# A nanobody against a Nocardia PemK/MazF family toxin

The target, a type II toxin-antitoxin system toxin: MNEPTSQGEIWLVHTIAGRQFTVVVVDSTHMVRRRPAVLCARVLAAREVPSSLALLTVPLGDNQVVGVHEVSAFTRCSFLEHKGRLSDAELEQLNVCLRARFEL

The starting nanobody, numbered sequentially along the chain, as is the target: QVQLQESGGGLVQAGGSLRLSCAASGTTSSIFKMGWYRQAPGKERELVAGISRDGSALYADSVKSRFTISRDNAKNTVYLQMNSLKPEDTAVYYCAALVVGKRIKEYWGQGTQVTVSS

Co-folded model of the target and the binder:
């Protein structure tokens, strides 16, 4: 089973509750490679994001977005399938959203 | 500071079209995203469409395929082309800009009325 290695990777993951989510790795590449669990943000349909937060998202096409309001840690065994990687422009937007979330 | 000026609202028959414009002025380089919200009487304000600096757009399901958001970066202006209008689209339409720095700051226009007669 493949494991995440860098920030911005898109993965299908399996939760403890038995659900599957598409996620984006938000941890820095340095942390991803050194930690047993990896911080990820969920990929959501745009309609799943509260209207008040709709503009604080990263559009991925097909009315899907990355929302920084749902960030969770996933163990390495949770990662089922690599789906791709954010573009440089998308990753830049993600980092803006993350800075906003943490007021940095 | 960002100021937003809306235009293009009005009365139109069902099936018709309108184009809304929103011109941004002030510290517009700090704007992360712009978009349109609407509020009908007795309802909560809802997202209609949003657009990123790179032109990536998102839409509410109720307006997808009928409305198109676009931007002219040189004019700092965002447009909402509204086609195939329905009475359900009647609302006050607000332009919004999201500035992201140390704090999130939302800027809103005054709103423009769109009325779709049946």
């Amino acid at each position: 089973m493949n494991e995440p290695t860098s920030q911005g990777e898109i993965w299908l993951v399996h939760t403890i509750a038995g659900r599957q989510f598409t996620v984006v790795v938000v941890d820095s590449t340095h942390m991803v490679r050194r930690r047993p669990a990896v911080l990820c943000a969920r990929v959501l349909a745009a309609r799943e994001v509260p209207s008040s937060l709709a503009l604080l998202t990263v559009p991925l096409g097909d009315n899907q977005v990355v929302g920084v309001h749902e960030v969770s840690a996933f163990t390495r065994c949770s990662f089922l399938e690599h789906k791709g990687r954010l573009s440089d422009a998308e990753l830049e937007q993600l980092n803006v959203c993350l800075r906003a979330r943490f007021e940095l | 500071q960002v100021q937003l000026q809306e235009s293009g609202g009005g009365l139109v028959q069902a099936g018709g079209s309108l184009r809304l414009s929103c011109a941004a002025s002030g510290t517009t380089s700090s704007i992360f995203k712009m978009g349109w919200y609407r509020q009908a009487p007795g309802k909560e304000r809802e997202l209609v469409a949003g657009i990123s600096r790179d032109g990536s757009a998102l839409y509410a399901d109720s307006v997808k395929s009928r409305f198109t958001i676009s931007r002219d970066n040189a004019k700092n202006t965002v447009y909402l082309q509204m086609n195939s209008l329905k009475p359900e689209d009647t609302a006050v339409y607000y332009c919004a800009a999201l500035v992201v720095g140390k704090r999130i700051k939302e800027y809103w226009g005054q709103g423009t009325q769109v009325t779709v007669s049946s």

Nothing here was measured: all structures and outcomes are computed predictions.

## The binder loops facing the target's Leu55 and Gln93

Problem: Binder Leu98, in CDR3, rests against target Leu55 and Leu56. Pick the word for the predicted binding of the Leu98 to Val variant: stronger or weaker?

Solution: Stronger, and this becomes the working design. Valine touches the same leucines, so its own contacts do not explain the gain. A subtle shift may help, since binder Arg53 now forms a salt bridge with target Glu92, and binder Lys102 and Ile104 reach target Arg99.

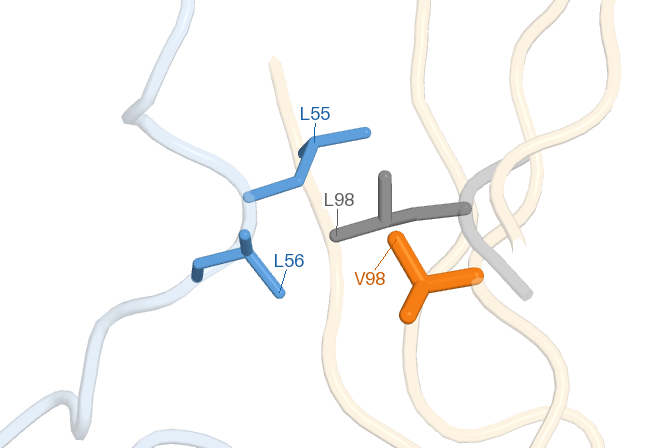
Leu98 to Val beside target Leu55 and Leu56, with the old side chain gray, the new one orange and target residues blue. Here and below, any dashes link polar atoms that lie close in one sampled model; the text counts only contacts that most of the models share.

Problem: Binder Ser52, in CDR2, grazes target Pro59 and Gln93, while Val98 meets the leucine pair. Characterise the predicted effect of Ser52 to Arg with Val98 to Ser.

Solution: Very unfavourable. The model cannot place this variant reliably, and it is dropped. Arginine may crowd the interface, or polar serine may suit the leucines poorly.

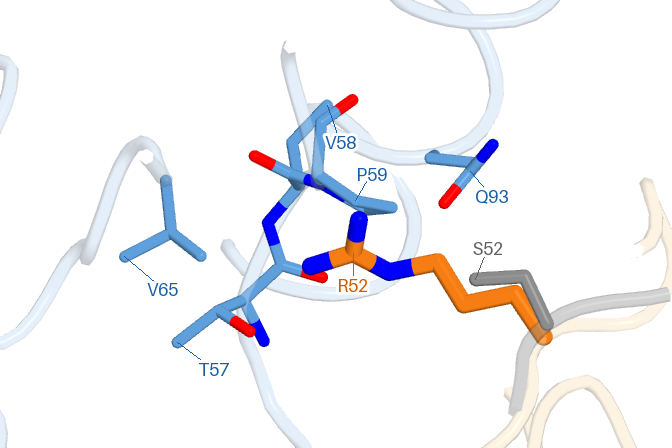
Ser52 to Arg near target Pro59 and Gln93, with the variant laid onto the earlier pose.

Problem: Binder Phe32, in CDR1, lies against Gln93, Val96 and Cys97 on a target helix. Following Phe32 to Met, how does modelled binding compare with the working design?

Solution: It is far worse, so Phe32 stays. No dependable arrangement of the complex emerges. Methionine is also hydrophobic, which suggests that the ring's flat, rigid shape matters.

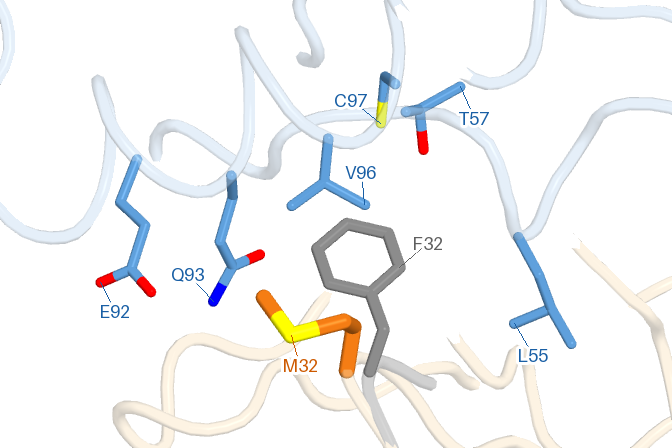
Phe32 to Met near target Gln93, Val96 and Cys97.

## CDR2 and its neighbouring contacts

Problem: In CDR2, binder Ser56 touches target Pro59, and binder Leu58 touches target Ala46 and Val65. With Ser56 to Thr and Leu58 to Ile, would the modelled complex be more or less stable?

Solution: More stable, and both mutations join the working design. Thr56 keeps the proline contact, while Ile58 trades target Val65 for Ala54. Binder Asp61 also forms a salt bridge with target Arg47. Beta-branched side chains may fit this surface more snugly, though neither is tested alone.

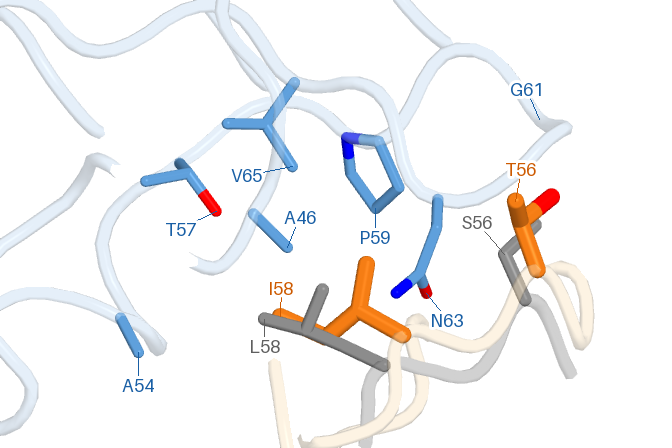
Leu58 to Ile and Ser56 to Thr near target Ala46, Ala54, Pro59 and Val65.

Problem: Binder Asp54 brushes target Gln93, Ile58 meets target Ala46 and Ala54, and Val98 meets the leucine pair. Weaker or stronger in prediction: the binder with Asp54 to Ser, Ile58 to Leu and Val98 to Leu?

Solution: Much weaker; none is kept. Ser54 still brushes Gln93 and Leu98 keeps the leucines, but Leu58 moves to target Pro59, and CDR3 loses its backbone hydrogen bonds to target Arg99. Undoing earlier mutations at 58 and 98 plausibly disturbs the fit.

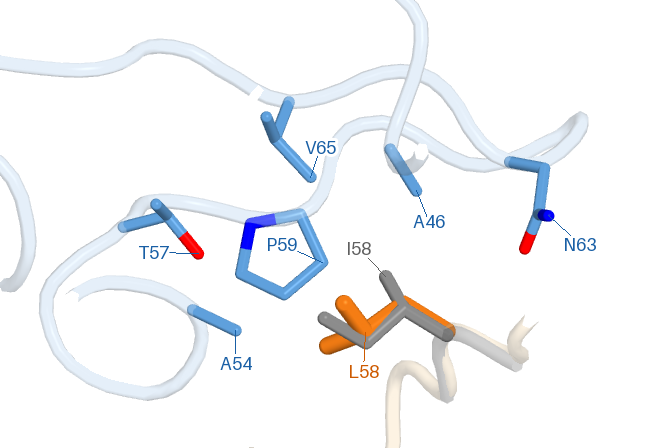
Ile58 to Leu near target Ala46, Ala54 and Pro59.

Problem: Binder Phe32 touches target Gln93 and Val96. In CDR3, Ile104 covers target Val96, Arg99 and Ala100, and Glu106 skims target Ser52. What happens to predicted affinity with Phe32 to Asp, Ile104 to Leu and Glu106 to Leu?

Solution: It falls sharply, and the variant, whose position is left uncertain, is set aside. A charge replacing the ring beside Val96 is a likely cause, although the other mutations may contribute.

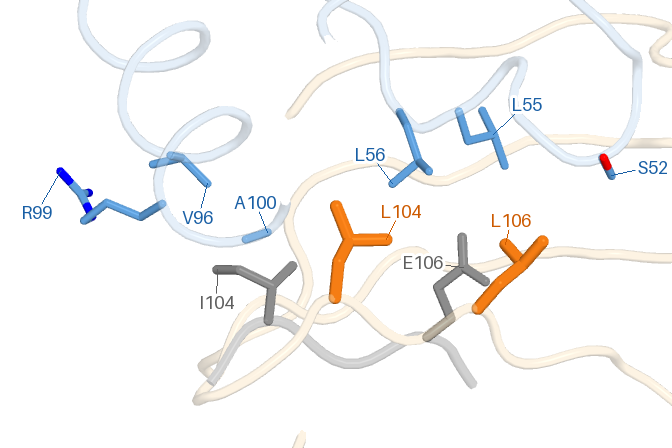
Ile104 to Leu and Glu106 to Leu near target Ser52, Val96, Arg99 and Ala100.

## The target's leucine pair and adjoining helix

Problem: Binder Val98 sits against target Leu55 and Leu56. Is the Val98 to Trp variant's predicted binding stronger or weaker?

Solution: Weaker, so the working design is unchanged. Tryptophan keeps the leucines and reaches target Ala100, but binder Tyr37, Ile58 and Val100 lose packing against target Ser51, Ala54 and Val96, respectively. With these neighbours, the large ring seems to nudge other contacts apart.

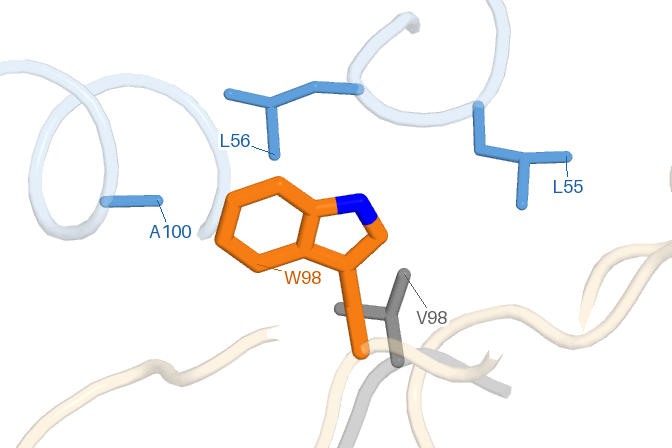
Val98 to Trp beside target Leu55, Leu56 and Ala100.

Problem: Binder Arg53, in CDR2, now only grazes target Glu92. Val98 touches the leucines, and Val100 touches target Val96. Characterise the computed effect of Arg53 to Tyr, Val98 to Ile and Val100 to Ile.

Solution: Unfavourable, and all are discarded. Tyr53 finds no lasting partner, and the isoleucines merely repeat the valines' contacts. Packing against target Ser51, Ala54 and Arg47 is lost elsewhere. Added bulk or the missing positive charge near Glu92 could be responsible.

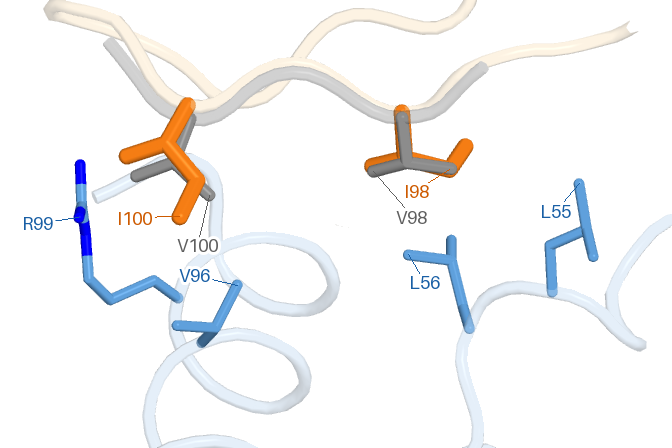
Val98 to Ile and Val100 to Ile near target Leu55, Leu56 and Val96.

Problem: Binder Asp54 has only a glancing contact with target Gln93. Following Asp54 to Ser alone, how does predicted binding compare with the working design?

Solution: It is comparable, and Asp54 is retained. Serine is just as peripheral. This suggests that the earlier loss involving Ser54 owed more to the accompanying leucines at binder positions 58 and 98.

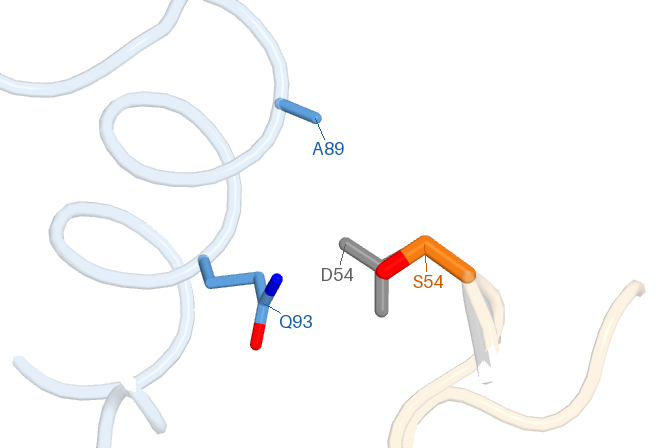
Asp54 to Ser near target Ala89 and Gln93.

Problem: Binder Phe32 leans on target Gln93 and Val96. If Phe32 to Leu goes in, is the complex expected to be more or less stable?

Solution: Less stable, so phenylalanine remains. Leucine touches the same residues, but binder Ile58 slips from target Ala46 and Ala54 toward Pro59. The ring may help set the angle of the whole nanobody.

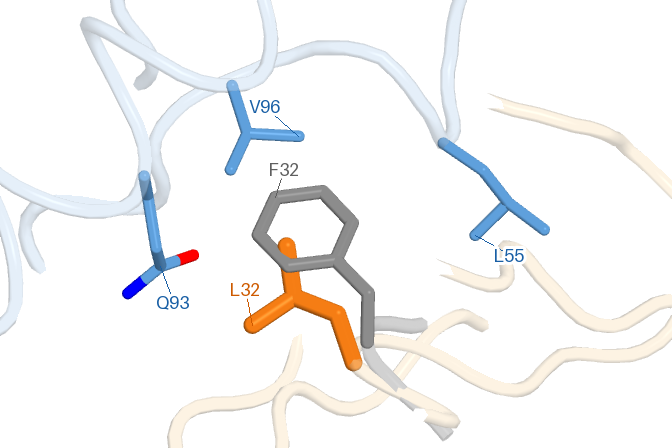
Phe32 to Leu beside target Gln93 and Val96.

Problem: Binder Lys33, in CDR1, hydrogen-bonds to the backbone of target Leu55 and Thr57 and touches Leu55 and Pro59. Val98 meets the leucines, and Ile104 meets target Val96, Arg99 and Ala100. Weaker or stronger in the model: Lys33 to Asn, Val98 to Trp and Ile104 to Val together?

Solution: Stronger, and all three enter the working design. Asn33 preserves the hydrogen bonds but leaves Pro59, which binder Ser52 and Ile58 now rest against. Trp98 adds Ala100, and Val104 keeps isoleucine's partners. Since tryptophan alone was unfavourable, one or both smaller neighbours may make room for it.

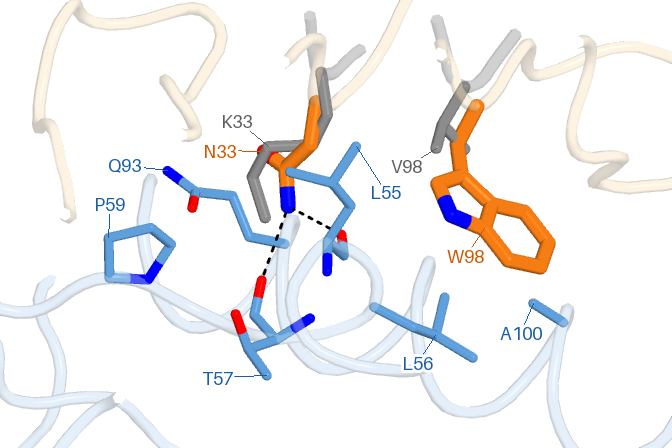
Lys33 to Asn and Val98 to Trp near target Leu55, Leu56, Thr57 and Ala100.

## The centre and rim of the binding face

Problem: Binder Gly50, in CDR2, lightly touches target Leu55, and Glu106 skims target Ser52. What happens to computed affinity with Gly50 to Glu and Glu106 to Tyr?

Solution: It falls steeply, and neither is adopted. Glu50 meets target Leu55 and Pro59 and hydrogen-bonds to Thr57, while Tyr106 meets target Ala54 and Leu55. However, binder Tyr37 loses its hold on target Ser51. Burying a charge among hydrophobic residues may cost more than the new contacts return.

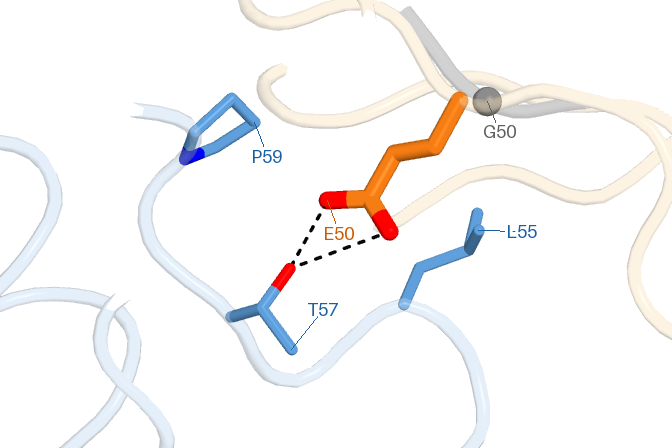
Gly50 to Glu near target Leu55, Thr57 and Pro59.

Problem: Binder Phe32 contacts target Gln93, Val96 and Cys97; Trp98 contacts the leucines and Ala100; Val104 contacts Val96, Arg99 and Ala100. Pick the word for predicted binding with Phe32 to Tyr, Trp98 to Phe and Val104 to Met: stronger or weaker?

Solution: Weaker, and the working design stands. Tyr32 hydrogen-bonds to target Glu92 but leaves Gln93 and Cys97. Phe98 adds target Val96, while Met104 shifts toward Leu56. CDR3 loses its backbone bonds to target Arg99, a plausible cost that cannot be assigned to one mutation.

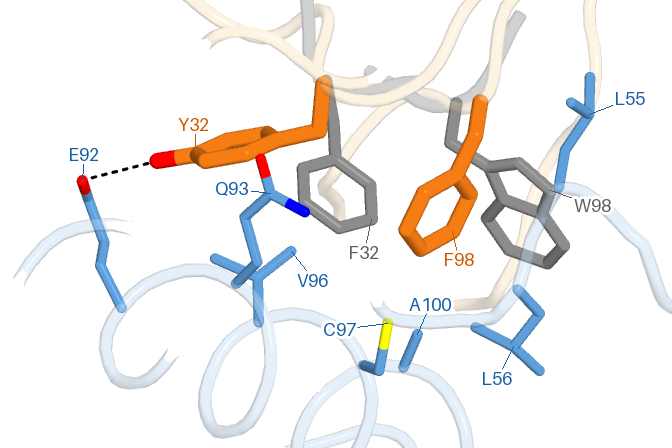
Phe32 to Tyr and Trp98 to Phe near target Leu55, Leu56, Glu92, Val96 and Ala100.

Problem: Binder Asn33 bonds to the backbone of target Leu55 and Thr57, while binder Ser52 and Thr56 touch target Pro59. Characterise the modelled effect of Asn33 to Phe, Ser52 to Asn and Thr56 to Ser.

Solution: Strongly unfavourable. The variant settles into no trustworthy position and is dropped. Phenylalanine's side chain cannot supply the hydrogen bonds that lysine and asparagine both make, which may explain part of the loss.

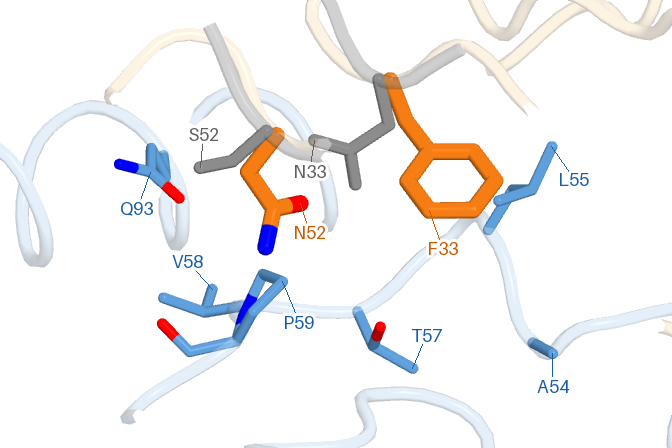
Asn33 to Phe and Ser52 to Asn near target Leu55, Thr57 and Pro59, with the variant laid onto the earlier pose.

Problem: Binder Phe32 lies along the target helix, and Gly50 grazes target Leu55. Following Phe32 to Ser and Gly50 to Leu, how is the binder expected to compare with the working design?

Solution: It is predicted to bind worse and is not kept. Leu50 reaches target Ala54, Leu55 and Pro59, but Ser32 scarcely meets the helix, and binder Arg103 loses target Glu103. The new packing apparently cannot replace the ring, or itself crowds the interface.

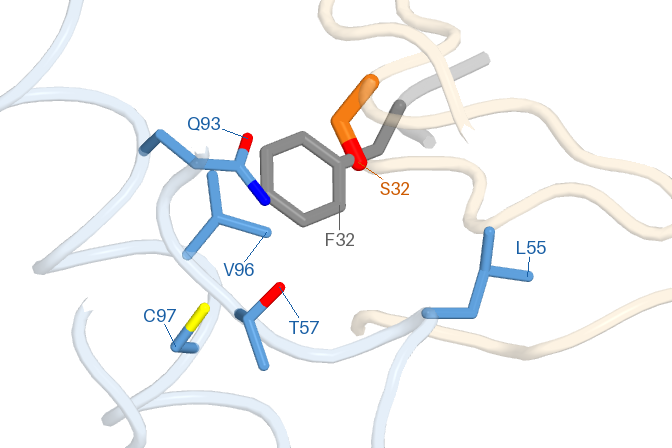
Phe32 to Ser near target Gln93, Val96 and Cys97.

Problem: Binder Phe32 touches target Gln93, Val96 and Cys97, and Val104 touches target Val96, Arg99 and Ala100. With Phe32 to Ile and Val104 to Phe, would the predicted complex be more or less stable?

Solution: Far less stable, so both are rejected. Ile32 retains only Gln93. Phe104 meets target Leu56 and Ala100, and binder Trp98 loses Ala100. The rings at 98 and 104 may compete for space while the helix goes poorly covered.

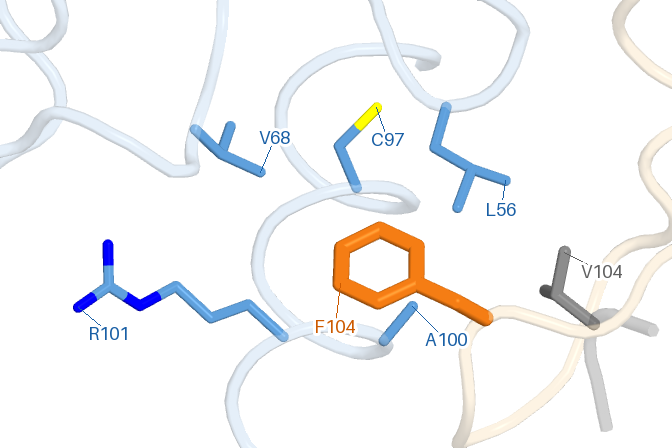
Val104 to Phe near target Leu56 and Ala100, with the old binder laid onto the new pose.

Problem: Binder Ser52 touches target Pro59, and Ile58 spans target Ala46, Pro59 and Val65. Weaker or stronger in prediction: the binder with Ser52 to Thr and Ile58 to Pro?

Solution: Weaker; neither is carried forward. Thr52 keeps Pro59, but Pro58 has no consistent target contact, and binder Asn33 loses its bond to target Thr57. Proline probably gives up useful packing and may distort the binder's backbone.

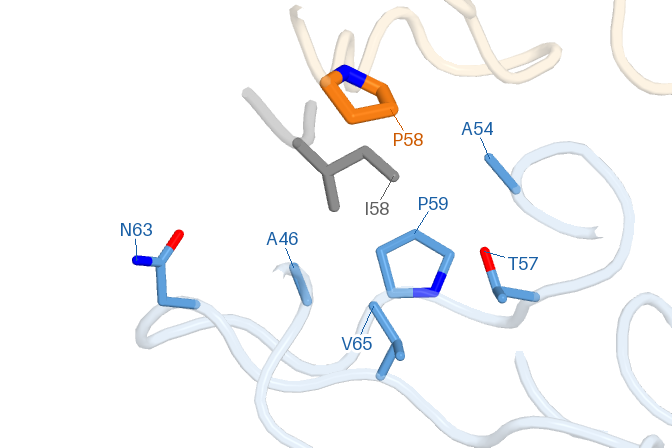
Ile58 to Pro near target Ala46, Pro59 and Val65.

## What this target wants from a binder

The best design overall carries Lys33 to Asn, Ser56 to Thr, Leu58 to Ile, Leu98 to Trp and Ile104 to Val. It has a confidently modelled interface and is predicted to bind far better than the starting nanobody.

Its sequence: QVQLQESGGGLVQAGGSLRLSCAASGTTSSIFNMGWYRQAPGKERELVAGISRDGTAIYADSVKSRFTISRDNAKNTVYLQMNSLKPEDTAVYYCAAWVVGKRVKEYWGQGTQVTVSS

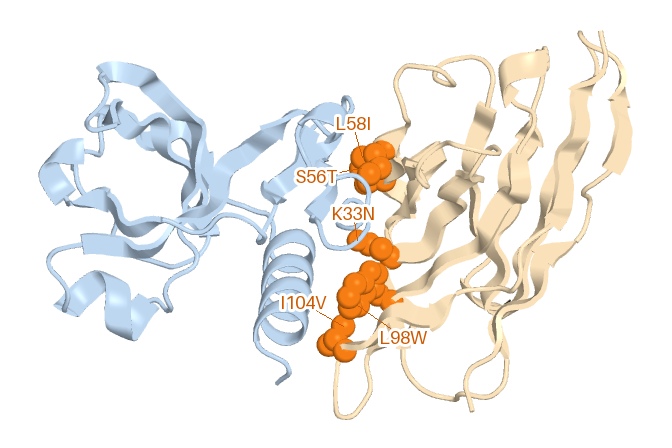
The whole final complex, with the target pale blue, the binder pale orange and side chains that differ from the start as orange spheres.

The predictions favour phenylalanine at binder position 32, against the target helix at Gln93, Val96 and Cys97. Every variant replacing it fares worse. Position 33 suits a hydrogen-bond donor for the backbone of target Leu55 and Thr57. Position 98 suits a hydrophobic side chain over target Leu55 and Leu56: valine, or tryptophan when accompanied by Asn33 and Val104.

Around this core, the predictions favour binder Thr56 and Ile58 together near target Pro59, and a compact hydrophobic residue at 104 beside CDR3's backbone bonds to target Arg99. In the framework, binder Tyr37 and Leu47 hydrogen-bond to target Ser51, and binder Asp61 pairs with target Arg47.

Enlarging binder Gly50, Ser52 or Val104 and placing proline at 58 all look unfavourable, though each appears only alongside other mutations. Above all, the predictions warn against new contacts that come at the expense of existing packing and backbone hydrogen bonds.